Nanobody substitutions against a DUF2007 domain-containing protein

The target is a DUF2007 domain-containing protein from Parvularculaceae.

Target sequence: MSLVEIMILEDAGSISFVENVLRSENIVFRVAGDDHSPGRRPRLLVAKDDLEHAYNLLIEIGFEKRVYSKPRLGLQ

Starting nanobody, numbered sequentially from its first residue: EVQLVESGGGLVQAGGSLRLFCAASGFTVSSYDMAWLRQAPGKRREWVALITTSGSTYYADSVKDRFTISRDNAKNTVSLQMNSLKPEDTAIYFCARLGGGRARLWGQGTQVTVSS

Folding the sequences together gives this model.
């Protein structure tokens, strides 16, 4: 299963909220980069097959400014 | 039957306070992560506050230090205390049940209008 990075996550609250929403929509995802490296922010990755669904959902719930652009994600 | 019903909205002057309530039936609020979201006219829905099953709370930056989410397990409710309200807090506020791989559940919403 291919995972595609779709946005940077800003804080623990946003991580928790997004995880719960994606889980409720049965979108396959991972949060990566939650390590001890200074300046690293966690990244949200979603399954390629769910990419458009996740994109539209994240825009709908207010993450438009953080979700990567359609060209960057390979979407039309 | 599983439902969420929001209440407590109204008209309030800037600087004022309101407390919103979310009554759940058909499930136990402490078994799910619960959230408040809001939608202002002409804008997309945005998240406001989250309370996890462990009781940890998180807030959107725009409401941090002004809003408090809490849970009353005896009444099976979630509430949102909103202090120092601003006109930009004007929105329909929705209570949501999240997590667990189940479909997202929303209430009908309650209108909050903050006048200048």
């Amino acid at each position: 299963m291919s995972l595609v990075e779709i946005m940077i996550l800003e804080d623990a609250g946003s991580i928790s909220f997004v995880e719960n929403v994606l889980r409720s929509e049965n979108i396959v995802f991972r949060v990566a980069g939650d390590d001890h490296s200074p300046g690293r922010r966690p990244r949200l990755l979603v399954a390629k097959d769910d990419l458009e669904h996740a994109y539209n959902l994240l825009i709908e719930i207010g993450f438009e400014k953080r979700v990567y652009s359609k060209p960057r994600l390979g979407l039309q | 039957e599983v439902q969420l019903v929001e209440s407590g909205g109204g008209l309030v002057q800037a600087g004022g306070s309101l407390r919103l309530f979310c009554a759940a039936s058909g499930f136990t609020v402490s078994s799910y992560d619960m959230a408040w979201l809001r939608q202002a006219p002409g804008k997309r829905r945005e998240w406001v506050a989250l309370i996890t099953t462990s009781g940890s709370t998180y807030y959107a930056d725009s409401v941090k230090d002004r809003f408090t989410i809490s849970r009353d397990n005896a009444k099976n409710t979630v509430s949102l205390q909103m202090n120092s309200l601003k006109p930009e807090d004007t929105a329909i506020y929705f209570c949501a049940r999240l997590g667990g791989g189940r479909a997202r559940l929303w209430g009908q919403g309650t209108q909050v209008t903050v006048s200048s």

The structures and the outcomes below were all computed, none measured, so any effect on binding described here is a prediction.

1. Step 1 tried Y58F on the starting design, and predicted affinity was lower. Y58 sits in the binder's CDR2, where it made only slight contact with the target's S16. The two side chains differ by a single hydroxyl, but F58 could not be placed with confidence, so the contacts do not explain the loss. The starting design remained the incumbent.

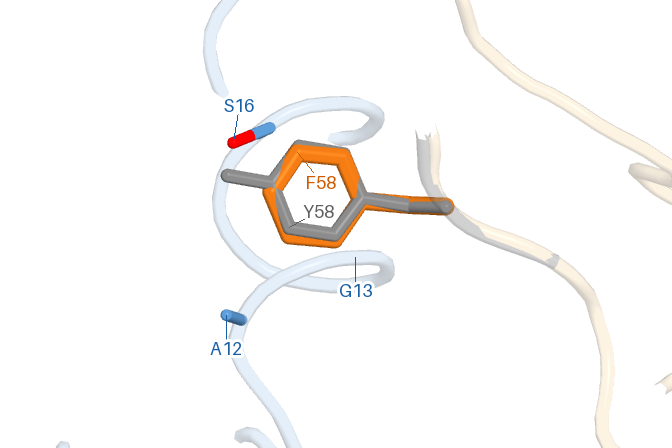
Binder substitution Y58F, with the old side chain in gray, the new one in orange and target residues A12, G13 and S16 in blue. The close-ups each come from a single predicted structure, whose polar contacts are dashed; the text counts only contacts that most of the models share.

2. Step 2 made the substitution A35V, which was predicted to improve binding. Position 35 is in the binder's CDR1. A35 had only grazed the target's F17, whereas V35 packed against it. A likely reason is size: valine offers more nonpolar surface to the aromatic ring than alanine does. Elsewhere, the binder's Y58 now packed against the target's N20, its L98 reached V21, and the backbone of its G99 hydrogen-bonded to E25. The A35V design became the incumbent.

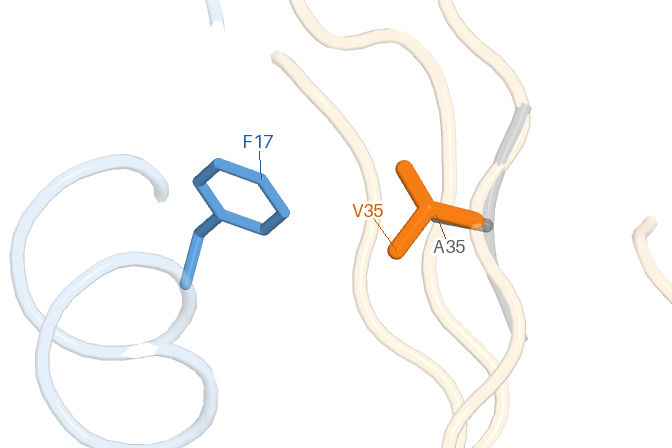
Binder substitution A35V beside target residue F17.

3. Step 3 combined Y58S/L98Y/R104Y, and the variant scored far below the incumbent. In the incumbent, Y58 lay against the target's S16 and N20, and L98, in CDR3, against V21. R104, also in CDR3, formed salt bridges with E25 and E60 and packed against L57. None of the three new side chains had a reliable modelled position, so the loss cannot be traced to one lost contact or assigned to one substitution. The incumbent was unchanged.

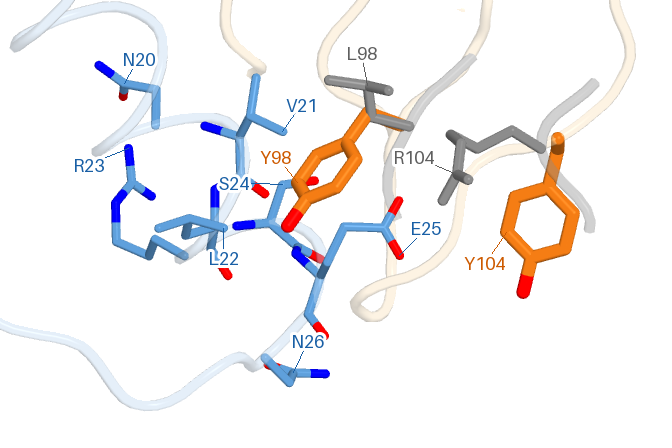
Binder substitutions L98Y and R104Y near target residues V21, S24 and E25.

4. Step 4 paired L50M/R104W, and computed binding went up by a large margin. M50, in CDR2, kept the contacts L50 had made with the target's F17 and N20. At 104 the interaction changed in kind: the arginine's salt bridges to E25 and E60 gave way to a tryptophan that packed against V21 and I61 and hydrogen-bonded to E25. A broad aromatic side chain probably suits this mixed patch, since it can cover nonpolar residues and still offer one polar group. The binder's R45 also gained a backbone-to-backbone hydrogen bond with G62, while Y58 lost N20 and G99 lost its bond to E25. The gain belongs to the pair, which was carried forward as the new incumbent.

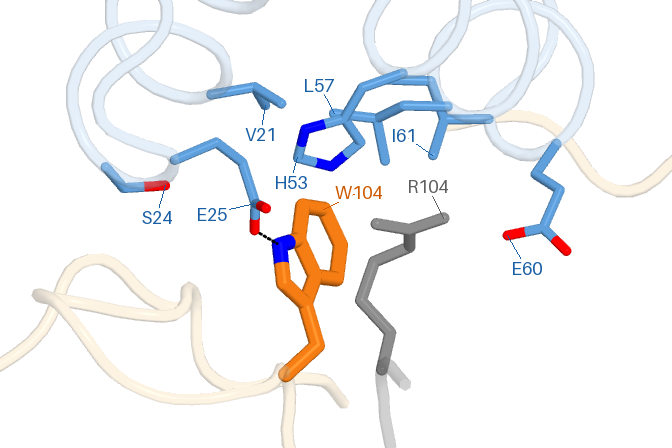
Binder substitution R104W among target residues V21, E25, L57 and I61.

5. Step 5 tried D33N/M50Y/W104N together, and this was predicted to destabilize the complex severely. Two of the new side chains gained contacts: N33, in CDR1, hydrogen-bonded to the target's S24, and Y50 hydrogen-bonded to N20 while touching F17 and V21. N104, however, held no lasting contact where W104 had covered V21 and I61. The binder also shifted on the target, losing the backbone bonds from R45 to G62 and from W47 to I61. Asparagine is small and polar, so it probably could not replace tryptophan's nonpolar cover, though the three effects cannot be separated. The incumbent stayed.

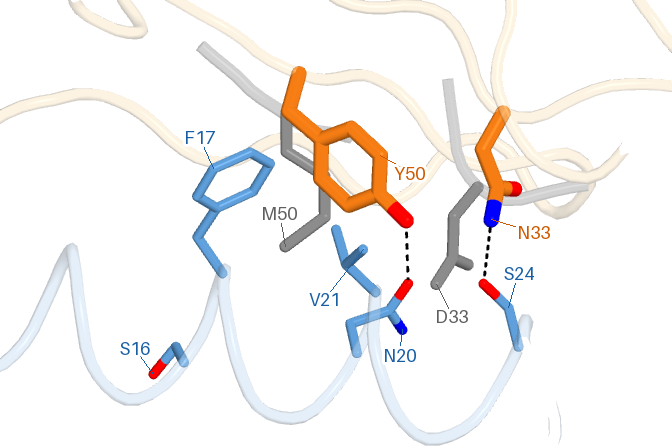
Binder substitutions M50Y and D33N near target residues F17, N20 and S24.

6. Step 6 tested M50L alone, and the variant scored below the incumbent. Both side chains are nonpolar and similar in size, and both rested against the target's F17 and N20. The listed contacts therefore do not account for the drop. The result does show that, with W104 present, methionine was preferred to leucine at this position. M50 was kept.

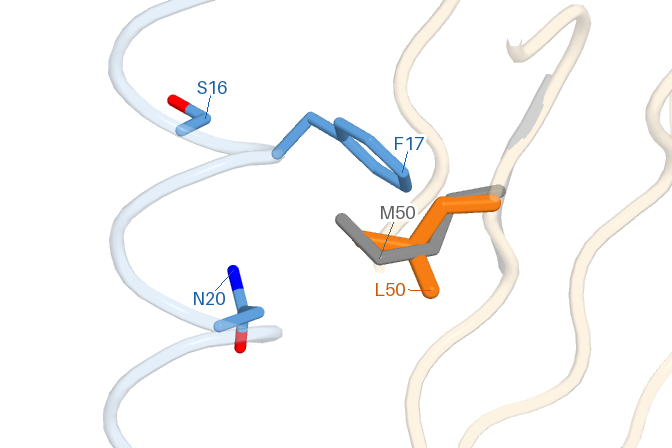
Binder substitution M50L beside target residues F17 and N20.

7. Step 7 made the substitution Y58R, and predicted affinity fell sharply. The arginine was not short of contact: it lay against the target's G13 and S16, where Y58 had touched only S16. But neither residue carries a charge, so the arginine's positive charge probably went unpaired. The binder's L98 also lost its packing against S24. The incumbent kept Y58.

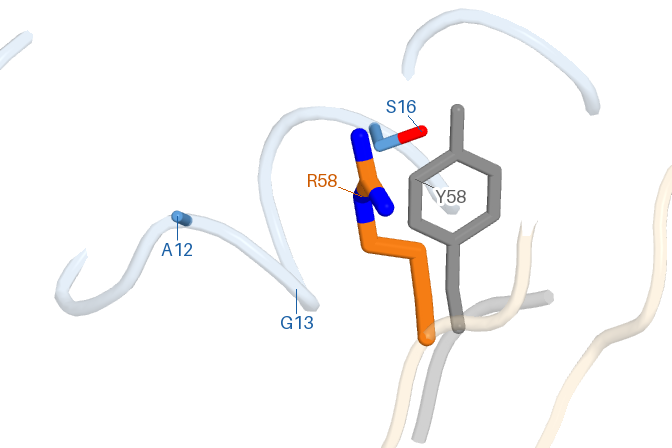
Binder substitution Y58R beside target residues G13 and S16.

8. Step 8 tried G99N in CDR3, which was predicted to impair binding. Glycine and asparagine alike made only marginal contact with the target's S24, so the contacts offer no explanation. The incumbent was unchanged.

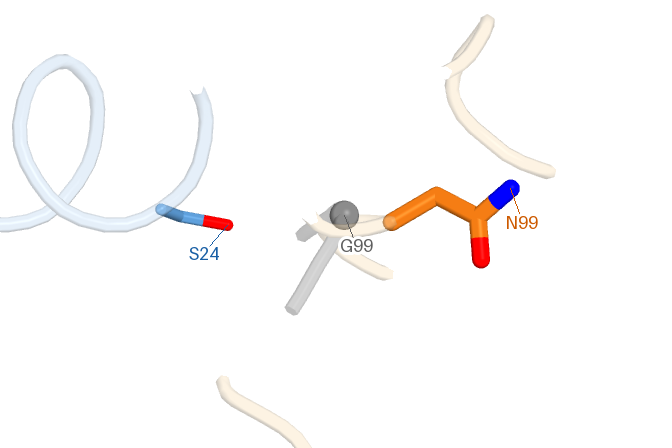
Binder substitution G99N beside target residue S24.

9. Step 9 returned to CDR2 with Y58P, and computed binding went up. Y58 had packed against the target's S16; P58 packed against both G13 and S16, and the neighbouring W47 of the binder gained contact with S14. One plausible reason is that a compact, nonpolar ring suits the small residues on this part of the target. The P58 design became the incumbent.

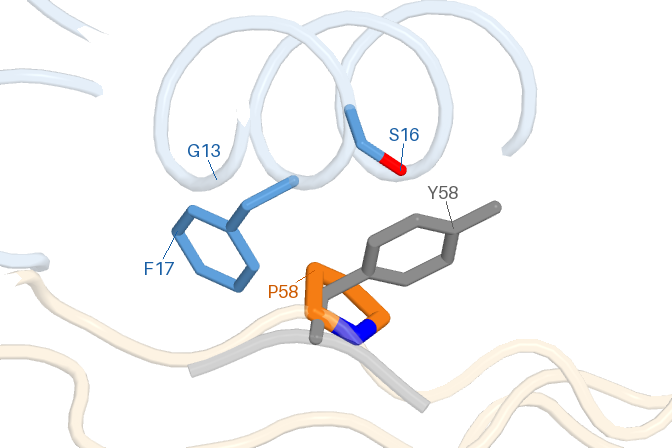
Binder substitution Y58P beside target residues G13, S16 and F17.

10. Step 10 joined M50L/G100P, and the pair was predicted to impair binding. L50 again kept the contacts with the target's F17 and N20. In CDR3, G100 had used its backbone to hydrogen-bond to S24, and P100 lost that bond, probably because proline has no backbone N–H to offer. R102 picked up packing against H53, which did not rescue the score. M50L had already lowered the prediction by itself, so the blame cannot be placed on G100P. The incumbent stayed.

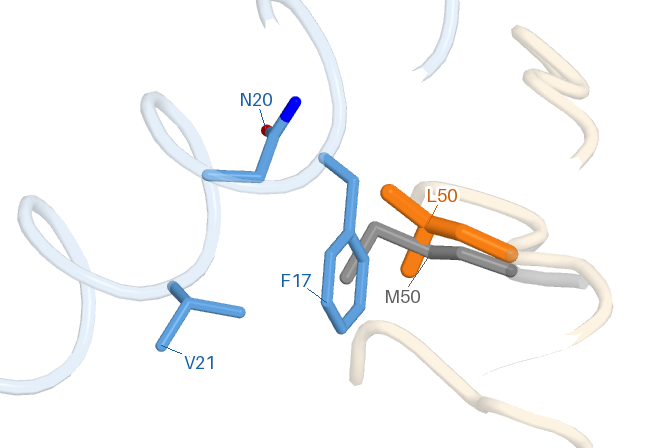
Binder substitution M50L near target residues F17, N20 and V21.

11. Step 11 paired V35W/S56Q, and predicted affinity was lower. W35 touched more of the target than V35 had, adding N20 and V21 to F17, but the whole binder settled into a different pose. Q56, in CDR2, lost the light contact S56 had made with S16. The tryptophan's bulk may have forced the change of pose, though the pair leaves that unproven. V35 and S56 were retained.

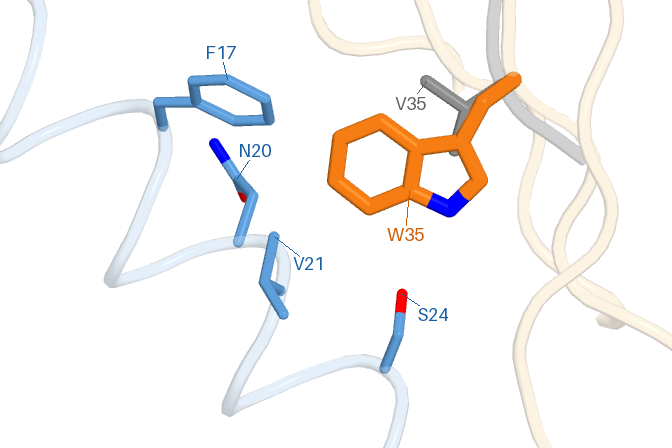
Binder substitution V35W near target residues F17, N20 and V21.

12. Step 12 combined D33N/M50H/P58L, and the result scored far below the incumbent. Before the change, D33 lightly touched the target's N20, M50 packed against F17 and N20, and P58 against G13 and S16. None of the replacements had a dependable modelled position, so no contact-based reason can be given, and no single substitution can be blamed. The incumbent stood.

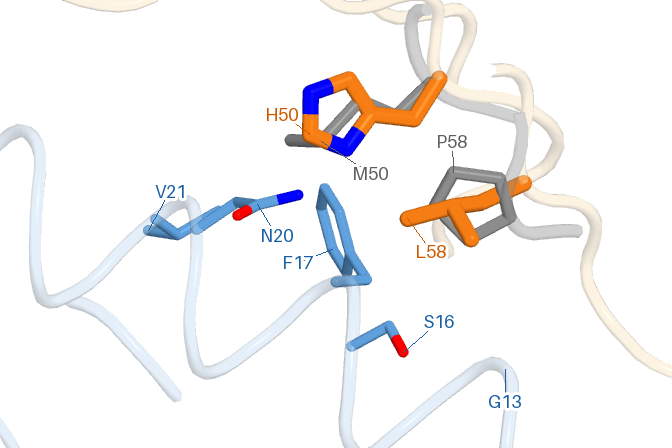
Binder substitutions M50H and P58L near target residues G13, S16, F17 and N20.

13. Step 13 tried S56A/G99Q/G101S, which was predicted to destabilize the complex strongly. A56 and Q99 lost the slight contacts made by S56 and G99. G101 had shared a backbone-to-backbone hydrogen bond with the target's S24; S101 instead bonded through its backbone to E25. G100's backbone bond to S24 and L98's packing there also vanished. The added side chains may have disturbed a closely fitted CDR3, but the group does not show which one mattered. The incumbent was unchanged.

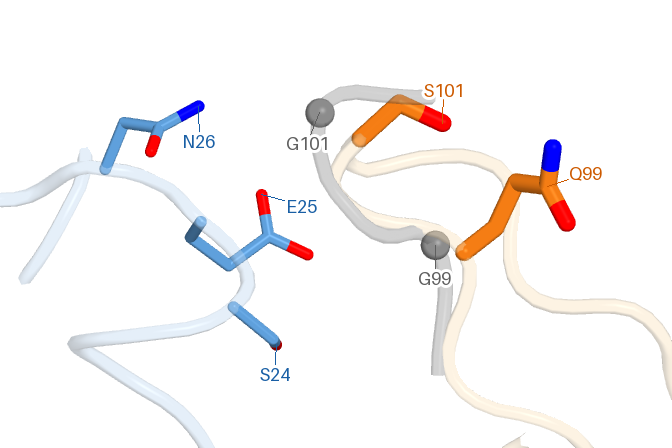
Binder substitutions G101S and G99Q near target residues S24 and E25.

14. Step 14 tested S56R alone, and the variant scored below the incumbent. S56 had lightly touched the target's S16, and R56 found no stable contact. A long, charged side chain with no partner probably offered nothing in return for the serine. S56 remained.

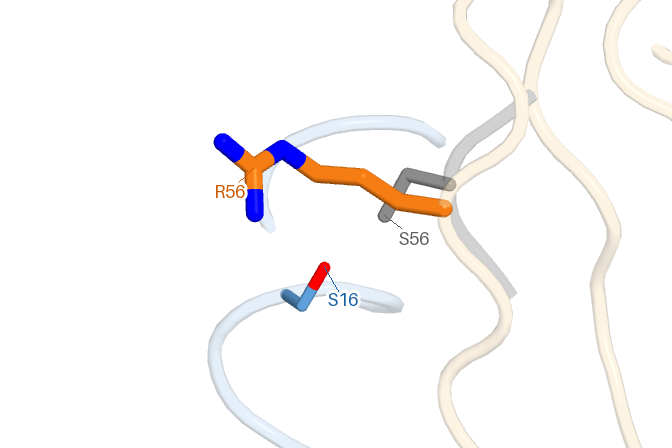
Binder substitution S56R beside target residue S16.

15. Step 15 made the substitution G99P, and predicted affinity was about the same. P99 kept the faint contacts with the target's S24 and E25. L98 gained packing against N20, while G100 lost its backbone hydrogen bond to S24, so the two changes may have offset each other. With no clear gain, the incumbent kept G99.

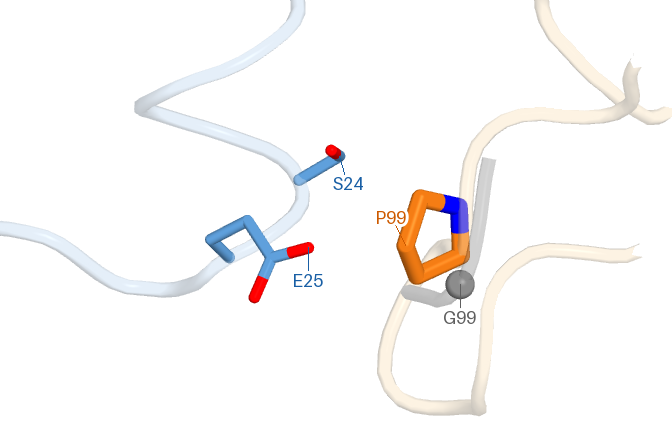
Binder substitution G99P beside target residues S24 and E25.

16. Step 16 joined D33N/T53P/G100P, and the trio was predicted to stabilize the complex. N33 made light contact with the target's N20 and S24, P53 in CDR2 touched nothing lasting, and the backbone bonds from G100 and G101 to S24 were lost. The visible gain was at R102, unchanged itself, which formed a salt bridge with D50, packed against E25 and hydrogen-bonded through its side chain to E25's backbone. Pairing a positive side chain with acidic residues probably helped, but the trio shares the credit. It became the incumbent.

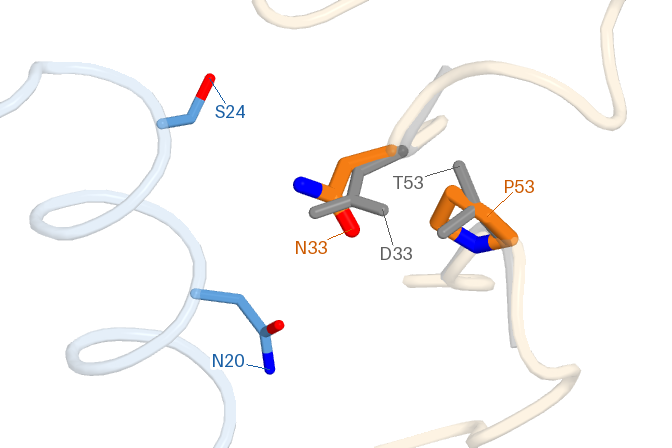
Binder substitutions D33N and T53P near target residues N20 and S24.

17. Step 17 tried Y59K/L98Q/R102T, and computed binding went down. K59, in CDR2, touched the target's G13 as lightly as Y59 had. Q98 still packed against V21 and S24 and added hydrogen bonds to V21's backbone and to E25. T102 kept only H53, losing the salt bridges to E25 and D50. Threonine carries no charge, so that loss is a likely contributor, though not an isolated one. The incumbent was not replaced.

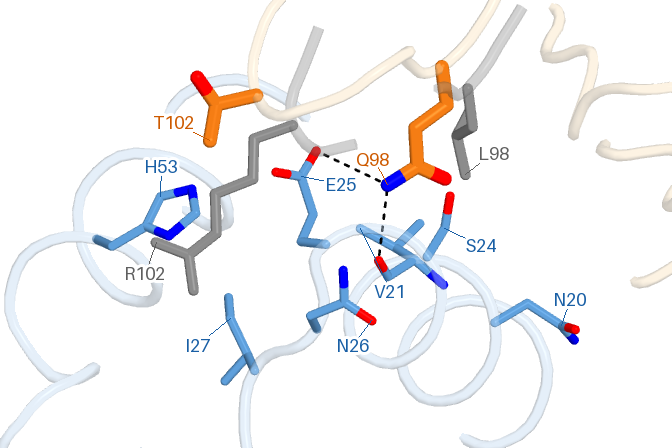
Binder substitutions R102T and L98Q near target residues V21, E25 and H53.

The overall best was therefore the design from step 16, predicted to bind far better than the start, with a confidently modelled interface.

Final design: EVQLVESGGGLVQAGGSLRLFCAASGFTVSSYNMVWLRQAPGKRREWVAMITPSGSTPYADSVKDRFTISRDNAKNTVSLQMNSLKPEDTAIYFCARLGPGRAWLWGQGTQVTVSS

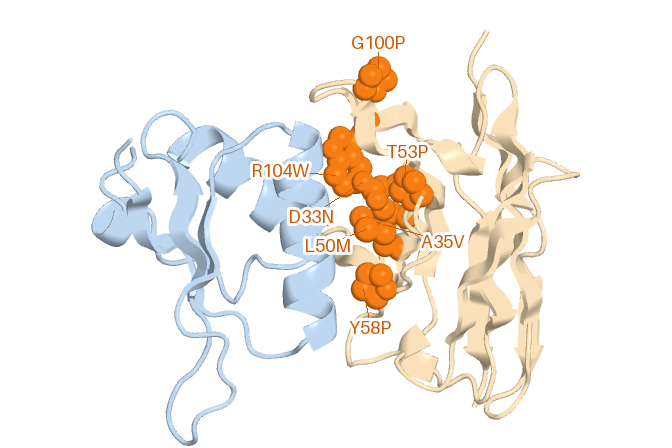
The whole final complex, with the target in pale blue, the binder in pale orange and the side chains that differ from the start as orange spheres.

What this target wants from a binder

The predictions favor a nonpolar centre around the target's F17. V35 suits it: alanine was worse, and tryptophan failed alongside S56Q. M50 is the better-supported choice beside it, since leucine lost when tested alone; tyrosine and histidine failed only in groups. At 58, compact proline is favored over tyrosine, and arginine is best avoided.

In CDR3, the predictions favor a broad aromatic W104 over L57 and I61, though it arrived together with M50. L98 should probably stay nonpolar, with the doubt that its replacements were only tested in groups. R102 should keep its positive charge facing E25 and D50, again on grouped evidence. Framework residue R44 makes a similar salt bridge with E64, and W47 packs against G13, S14, F17 and F63; neither was varied.

Small residues look safest at 56 and 99, where S56R and G99N each lowered the prediction, although G99P was neutral. G100P and D33N each appeared in both losing and winning combinations, so neither can be judged alone. The broader caution is to avoid unpaired charge and to avoid counting contacts as proof: several variants touched as much of the target, or more, and were still predicted to bind worse.